# A minibinder for a virion structural protein

A lysine stands out on one strand of the target, a virion structural protein: the starting minibinder both packs against it and hydrogen-bonds to its backbone. All structures and binding effects here are model predictions, and experiments might show otherwise.

Target: MANTFKIKSNDAMPTSAGTFQTLYTVQASTTTVVLGLILCNVHSSAVTASVKMSSNTVDTETNVDTLVVKDVSIPAGSSLEVLSGSKLVLQTTDLLKIDCSVSAKIDATLSIMEIT

Starting binder: SLYPKEEVERRSDERFSLRAGGKTIELFIDTKSPRMYLRKKGEDLFREFPASKGSWVIVRGKRIEFR

Modelled complex:
């Protein structure tokens, strides 16, 4: 089993409330353990954010979308640790998405282990 | 830490086969100790992932609470 630890970062997430943008897509033949997700509010006022997993893996098991957090307020100049030690397990083509109330005001940092 | 299948099966109360691109990852979860275990199907040993009381893991849309 090949295990690769990675950090993925994306600045200025261009999204709005209710309109989720993809932060991470699981690659072919990959299972990903999400170890951490930090959302930093770079705006001068509070910004709300949500995190969603979207599954579209085709097999015998049912695919569902799951909100991890919904409309959590992040104060100006503050960061949110979305998982706080809890984990997500994603499979090939699954998506990790976010929305936020003010476009381009959230920096996202994702810590993962990819198993290929 | 690495664990043999017999011990992982005996300890675990949830399990998943995570299939992608012709590969299968076996995920076993012990909610009571707590911990979870991962391996590629066919390997001898499982890798342990630490878990804390009160944390959770989401897999295949199911939220599994650790006691």
């Amino acid at each position: 089993m090949a295990n690769t630890f990675k950090i993925k970062s994306n600045d200025a997430m261009p999204t709005s409330a209710g309109t989720f943008q993809t932060l991470y897509t699981v690659q072919a033949s990959t299972t990903t353990v999400v170890l951490g997700l930090i959302l930093c509010n770079v705006h001068s006022s509070a910004v709300t954010a949500s995190v969603k997993m979207s599954s579209n893996t085709v097999d015998t098991e049912t695919n569902v979308d799951t909100l991890v957090v919904k409309d959590v307020s992040i104060p100006a100049g503050s960061s949110l640790e979305v998982l706080s030690g809890s984990k997500l397990v994603l499979q090939t083509t699954d998506l990790l998405k976010i929305d936020c109330s003010v476009s381009a005001k959230i920096d996202a940092t994702l810590s993962i282990m990819e198993i290929t | 830490s690495l664990y043999p299948k017999e011990e992982v099966e005996r300890r675990s109360d949830e399990r998943f086969s995570l299939r992608a691109g012709g590969k299968t990852i076996e995920l076993f979860i012990d909610t009571k100790s707590p911990r979870m275990y991962l391996r590629k199907k066919g390997e001898d040993l499982f890798r342990e992932f630490p878990a804390s009381k009160g944390s959770w893991v989401i897999v295949r849309g199911k939220r599994i609470e650790f006691r």

That lysine is the target's Lys87. On the binder's fifth strand, Trp56 and Ile58 pair with the backbone of Lys87 and Val89, while the neighbouring Arg60 forms salt bridges to the target's Asp59 and Glu61. Substitutions are always in the binder, and each mutant is compared with the reference, the best design so far.

## Lysine 23 to leucine, phenylalanine 49 to histidine

What do these substitutions in strands 2 and 4 do?

Result: Predicted affinity decreases, and the mutant has no reliable pose. Lys23 packs on the target's Thr116 in the reference, and Phe49 on Met113. The more polar histidine may suit methionine poorly, but either substitution could be responsible.

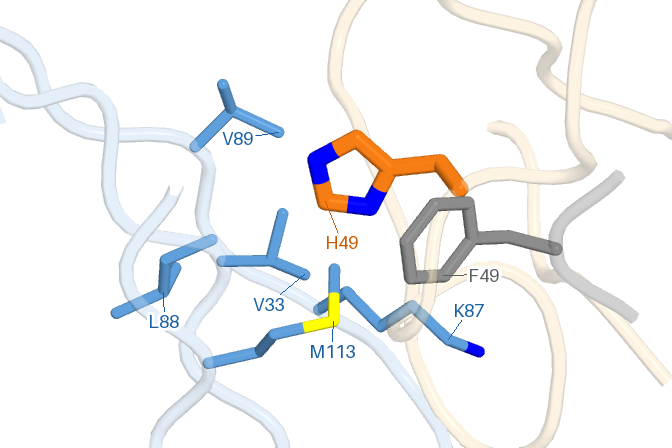
Phenylalanine 49 to histidine, overlaid on the reference pose near Lys87 and Met113, with the old side chain gray, the new orange and target residues blue. Throughout, dashed lines are the polar contacts of just the one model drawn; the discussion ignores those that don't recur across predictions.

## Serine 17 to alanine, arginine 19 to valine

How does strand 1 respond to less polar side chains?

Result: The pair is predicted to diminish binding, leaving the pose uncertain. Ser17 only grazes the target's Glu61, and Arg19 bonds to Gln91 through its backbone. Valine could make that bond too, so these contacts do not explain the loss.

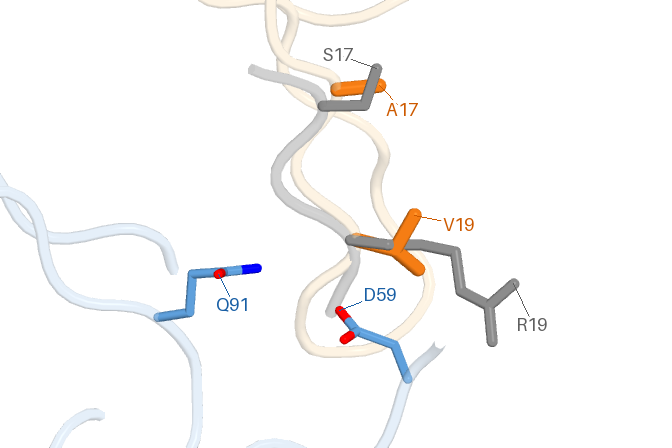
Serine 17 to alanine and arginine 19 to valine, overlaid on the reference pose near Asp59 and Gln91.

## Alanine 20 to valine, glycine 21 to glutamate

What happens when the end of strand 1 and the following loop grow bulkier?

Result: Predicted affinity falls, and no dependable pose emerges. Both original residues brush the target's Ser29, and Ala20 also skims Thr30 and Thr92. Larger side chains may crowd these loops.

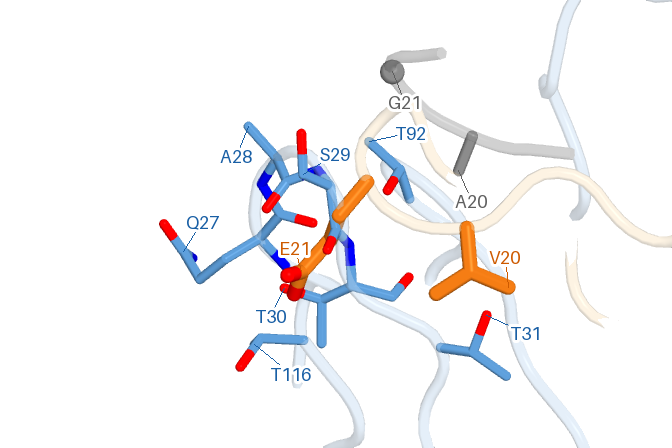
Alanine 20 to valine and glycine 21 to glutamate, overlaid on the reference pose near Ser29, Thr30 and Thr92.

## Serine 55 to threonine, glycine 61 to isoleucine

What does branching do in strand 5 and the loop after it?

Result: It is predicted to diminish binding, and the placement becomes doubtful. Ser55 rests on the target's Ser86, while Gly61 lightly touches Val64 and Thr66. Either branched residue might strain the backbone around the paired strand.

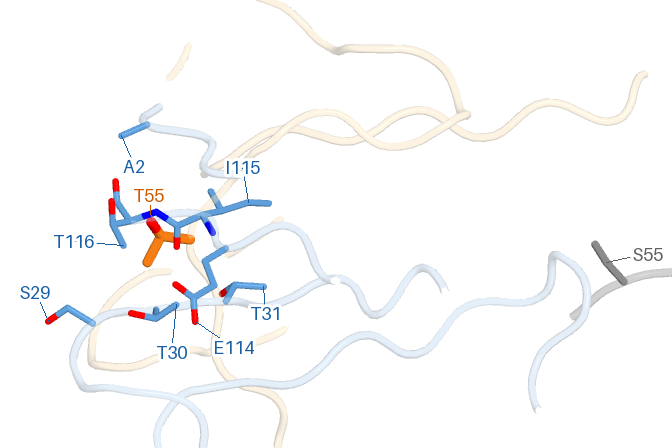
Serine 55 to threonine, overlaid on the reference pose, with Ser29, Thr31 and Ile115 drawn.

## Proline 50 to lysine, arginine 60 to tyrosine

How do these substitutions on either side of strand 5 fare?

Result: Predicted affinity decreases, without a trustworthy pose. Pro50's backbone bonds to the target's Lys87, which a new lysine might repel. Tyrosine also lacks the charge that links Arg60 to Asp59 and Glu61. The two effects cannot be separated.

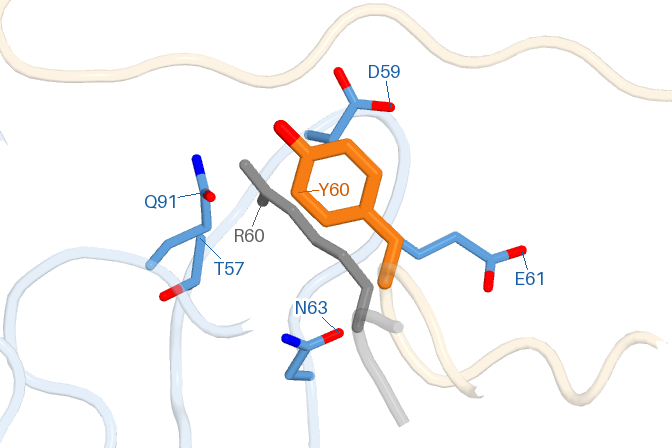
Arginine 60 to tyrosine near Asp59, Glu61 and Gln91.

## Glycine 22 to aspartate

What does a negative charge do between strands 1 and 2?

Result: It is predicted to boost binding greatly, and this mutant becomes the reference. Neither residue touches the target steadily, and Arg19 even loses its backbone bond to the target's Gln91. Contacts do not explain the gain; aspartate, common in turns, may stabilize the binder's own loop.

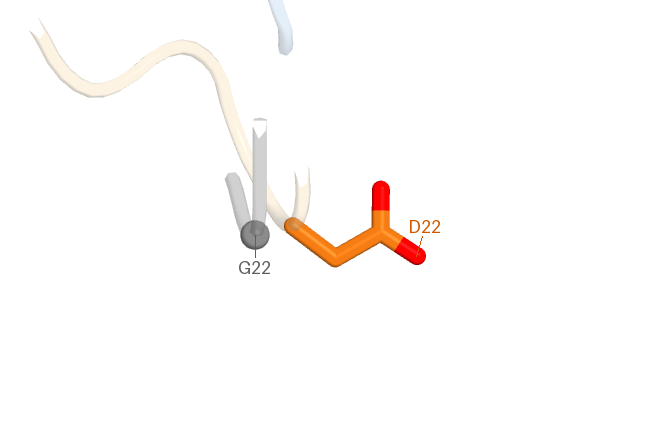
Glycine 22 to aspartate, with no target residue close enough to draw.

## Leucine 18 to glutamine, arginine 47 to methionine

What if strand 1 gains polarity while strand 4 loses charge?

Result: Predicted affinity decreases. Gln18 keeps leucine's packing on the target's Gln91 and adds a hydrogen bond to Thr31. Met47 packs on Asn3 and Met113, whereas arginine only brushes Met1 and Asn3. The binder's Ile25 and Met36 gain packing too, so the contacts leave the decline unexplained.

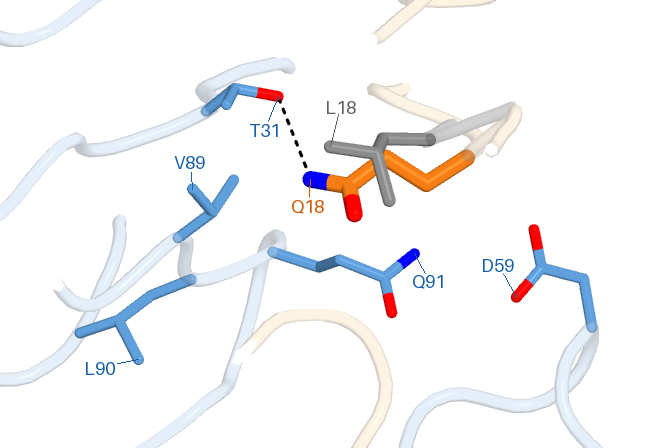
Leucine 18 to glutamine near Thr31 and Gln91.

## Phenylalanine 49 to lysine, valine 57 to phenylalanine

What follows when strand 4 loses a ring and strand 5 gains one?

Result: Predicted affinity drops sharply, with no reliable pose. Lysine puts a charge where Phe49 meets the target's nonpolar Met113, and a ring may be too large where Val57 meets Lys87. Either could disrupt the interface.

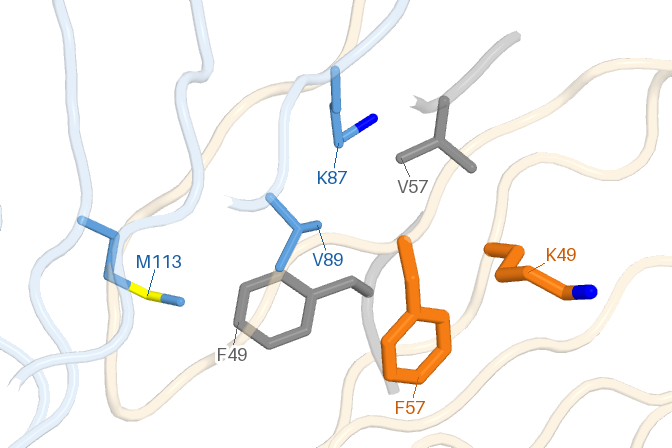
Phenylalanine 49 to lysine and valine 57 to phenylalanine, overlaid on the reference pose near Lys87, Val89 and Met113.

## Alanine 20 to threonine, glutamate 43 to arginine

How does a branched hydroxyl side chain fare alongside a charge reversal?

Result: Together they are predicted to diminish binding greatly, and the pose is unresolved. Ala20 now packs on the target's Ser29 and Thr30, perhaps leaving little room for branching. Glu43, in a loop, bonds to the backbone of Met1, where arginine is unlikely to replace a hydrogen-bond acceptor.

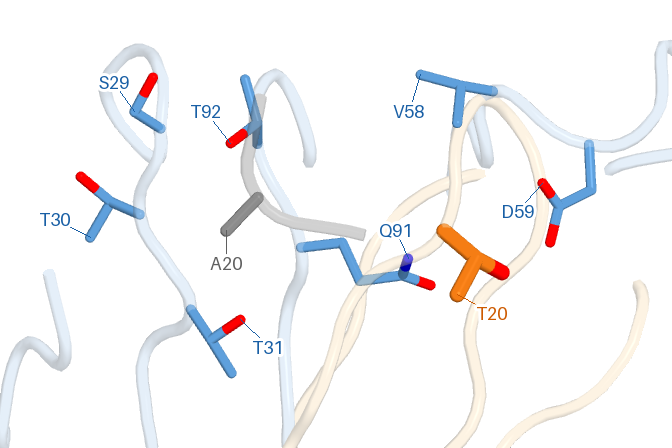
Alanine 20 to threonine, overlaid on the reference pose near Ser29, Thr30 and Thr31.

## Glycine 21 to glutamine

What does this loop substitution do alone?

Result: Predicted affinity decreases steeply, and the binder cannot be placed with confidence. Gly21 hardly touches the target's Ser29, so its value probably lies in its small size or backbone freedom. That also fits the earlier glutamate mutant.

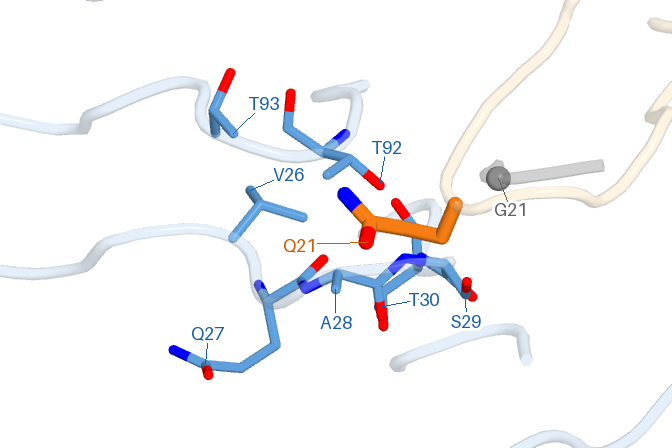
Glycine 21 to glutamine, overlaid on the reference pose near Ala28, Ser29 and Thr30.

## Alanine 20 to valine, valine 57 to methionine

What do larger hydrophobic residues do in strands 1 and 5?

Result: A large loss of binding is predicted, with the pose in doubt. Ala20 already lies against the target's Ser29 and Thr30, and Val57 against Lys87. Crowding at either place is plausible.

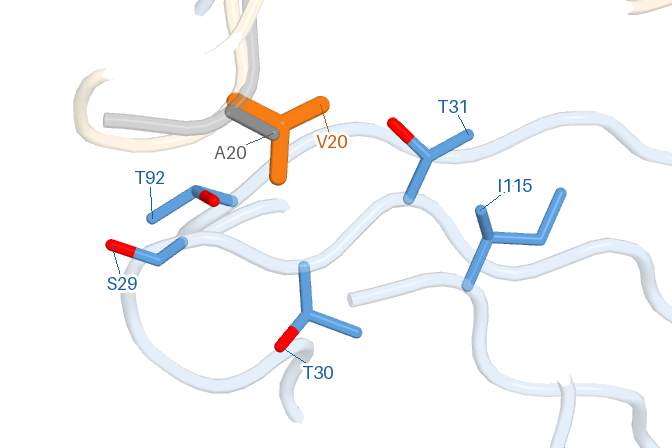
Alanine 20 to valine, overlaid on the reference pose near Ser29, Thr30 and Thr31.

## Glutamate 43 to methionine, arginine 47 to isoleucine

What happens when both charges give way to nonpolar groups?

Result: Predicted affinity decreases. Met43 packs on the target's Met1 but loses glutamate's backbone hydrogen bond, and Ile47 merely grazes Asn3 and Met113. Although Arg19 regains its bond to Gln91, the lost polar anchor may matter more.

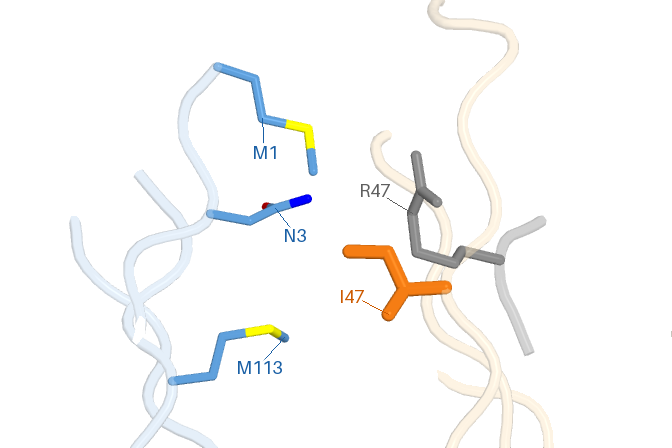
Arginine 47 to isoleucine near Met1, Asn3 and Met113.

## Isoleucine 25 to phenylalanine, arginine 47 to leucine

How does a ring on strand 2 combine with leucine on strand 4?

Result: The pair is predicted to boost binding, and both substitutions enter the reference. Ile25 only skims the target, whereas Phe25 packs on its Ser29, Thr30, Thr31, Ile115 and Thr116. Leu47 settles on Asn3. Elsewhere in the binder, Lys23 and Met36 gain packing, and Arg19 recovers a bond to the target's Gln91 as Arg60 loses one. The ring plausibly fills a gap, though neither substitution is tested alone.

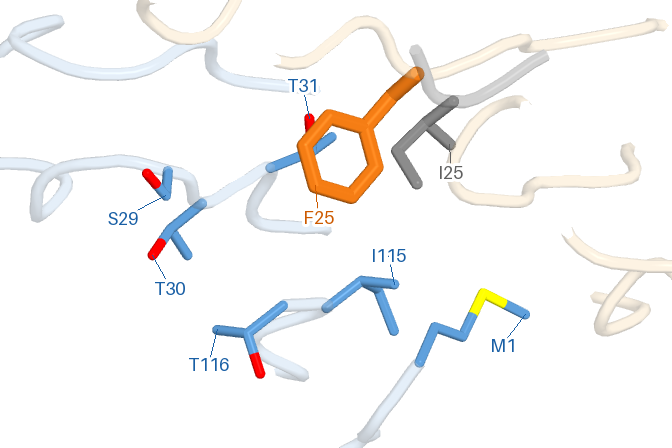
Isoleucine 25 to phenylalanine near Thr31, Ile115 and Thr116.

## Glutamate 43 to aspartate

What does shortening this acidic side chain do?

Result: Predicted affinity is essentially unchanged, so glutamate stays. Asp43 keeps the backbone bond to the target's Met1 but no longer packs on it. The binder's Arg19 and Lys40 lose bonds to the backbones of Val58 and Thr116, respectively. The carboxylate seems to matter more than its reach.

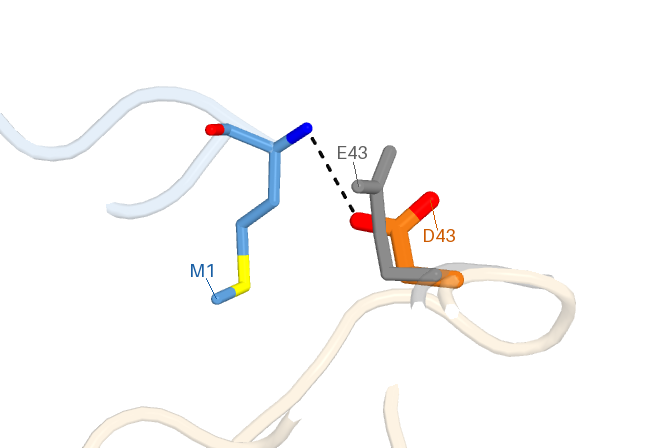
Glutamate 43 to aspartate beside Met1.

## Leucine 18 to glutamine, glutamate 43 to isoleucine

What if strand 1 becomes more polar and this loop less so?

Result: Predicted affinity falls a long way, and no convincing pose remains. Leu18 packs on the target's Gln91, as glutamine also does in an earlier mutant. Suspicion therefore leans toward isoleucine, whose side chain cannot bond to Met1, but both may contribute.

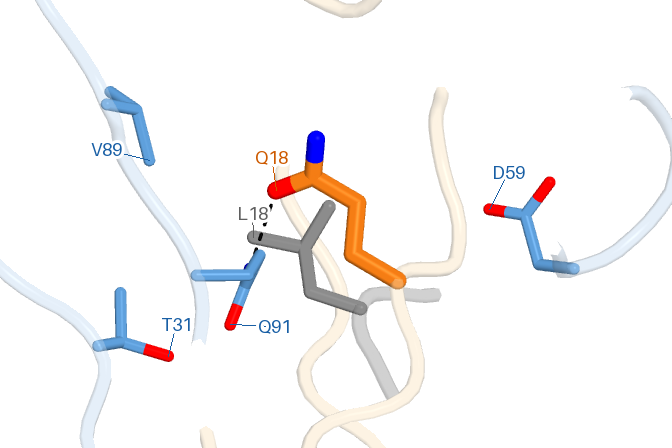
Leucine 18 to glutamine near Thr31, Val89 and Gln91.

## Alanine 20 to serine, lysine 23 to histidine

What do these substitutions flanking the loop between strands 1 and 2 do?

Result: Predicted affinity increases, and the reference takes up both. Where alanine packs on the target's Ser29, Ser20 hydrogen-bonds to Thr31 and the backbone of Thr30. His23 packs on Ser29 as lysine does. An unbranched hydroxyl side chain appears to suit this tight, polar spot, although histidine may share the credit.

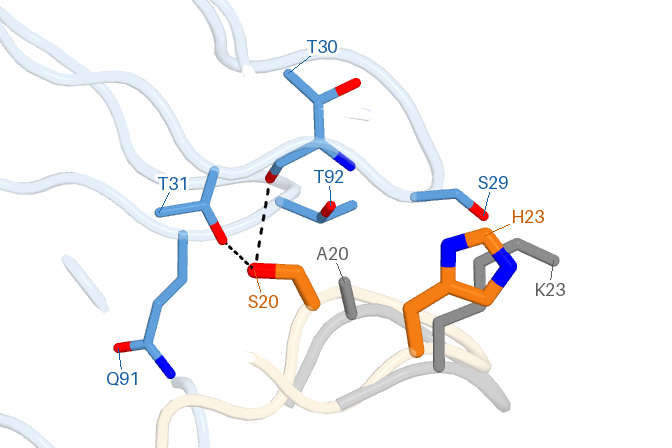
Alanine 20 to serine and lysine 23 to histidine near Ser29, Thr30 and Thr31.

## Serine 20 to valine, glutamate 43 to isoleucine

What happens when both positions become branched and hydrophobic?

Result: This is predicted to diminish binding severely, leaving the pose uncertain. Neither new side chain can hydrogen-bond, so Ser20's links to the target's Thr30 and Thr31 and Glu43's link to Met1 have no replacement.

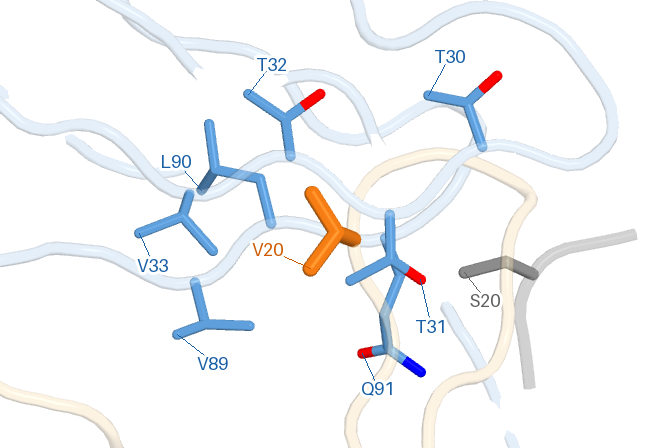
Serine 20 to valine, overlaid on the reference pose near Thr30, Thr31 and Gln91.

## What the predictions favor

The best design carries Ser20, Asp22, His23, Phe25 and Leu47. Its predicted affinity is far above that of the start, and its interface is modelled with confidence.

Final binder: SLYPKEEVERRSDERFSLRSGDHTFELFIDTKSPRMYLRKKGEDLFLEFPASKGSWVIVRGKRIEFR

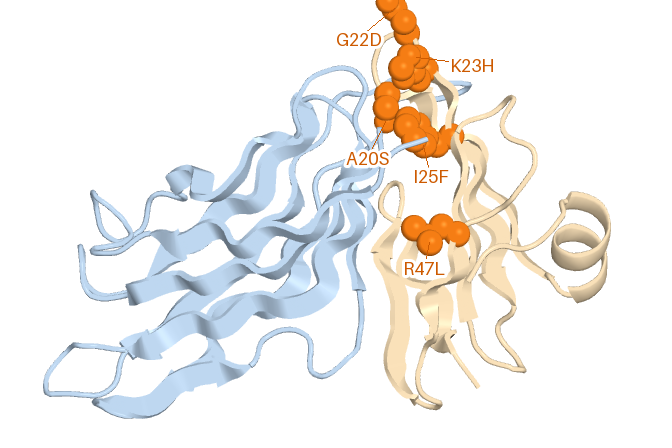
The final complex, with the target pale blue, the binder pale orange and side chains that differ from the start as orange spheres.

The predictions favor a binder strand paired with the target's Lys87 and Val89. Trp56 and Ile58, never substituted here, provide that pairing and pack on the target's Leu83 and Leu88, respectively. Hydrophobic side chains cover the adjoining surface: Phe25 and Leu38 on Thr31 and Ile115, Met36 on Val33 and Val89, and Phe49 on Val33 and Met113.

At the polar rim, the models favor serine at binder position 20 for the target's Thr30 and Thr31, an acid at 43 for Met1, and arginine at 60 for Asp59. In the binder's loop, they favor glycine at 21 and aspartate at 22, despite little direct contact.

The clearest thing to avoid is a long side chain at 21. Branching at 20, losing the acid at 43, polar residues at 49 and extra bulk at 57 also accompany weaker predicted binding, though each appears only alongside another substitution.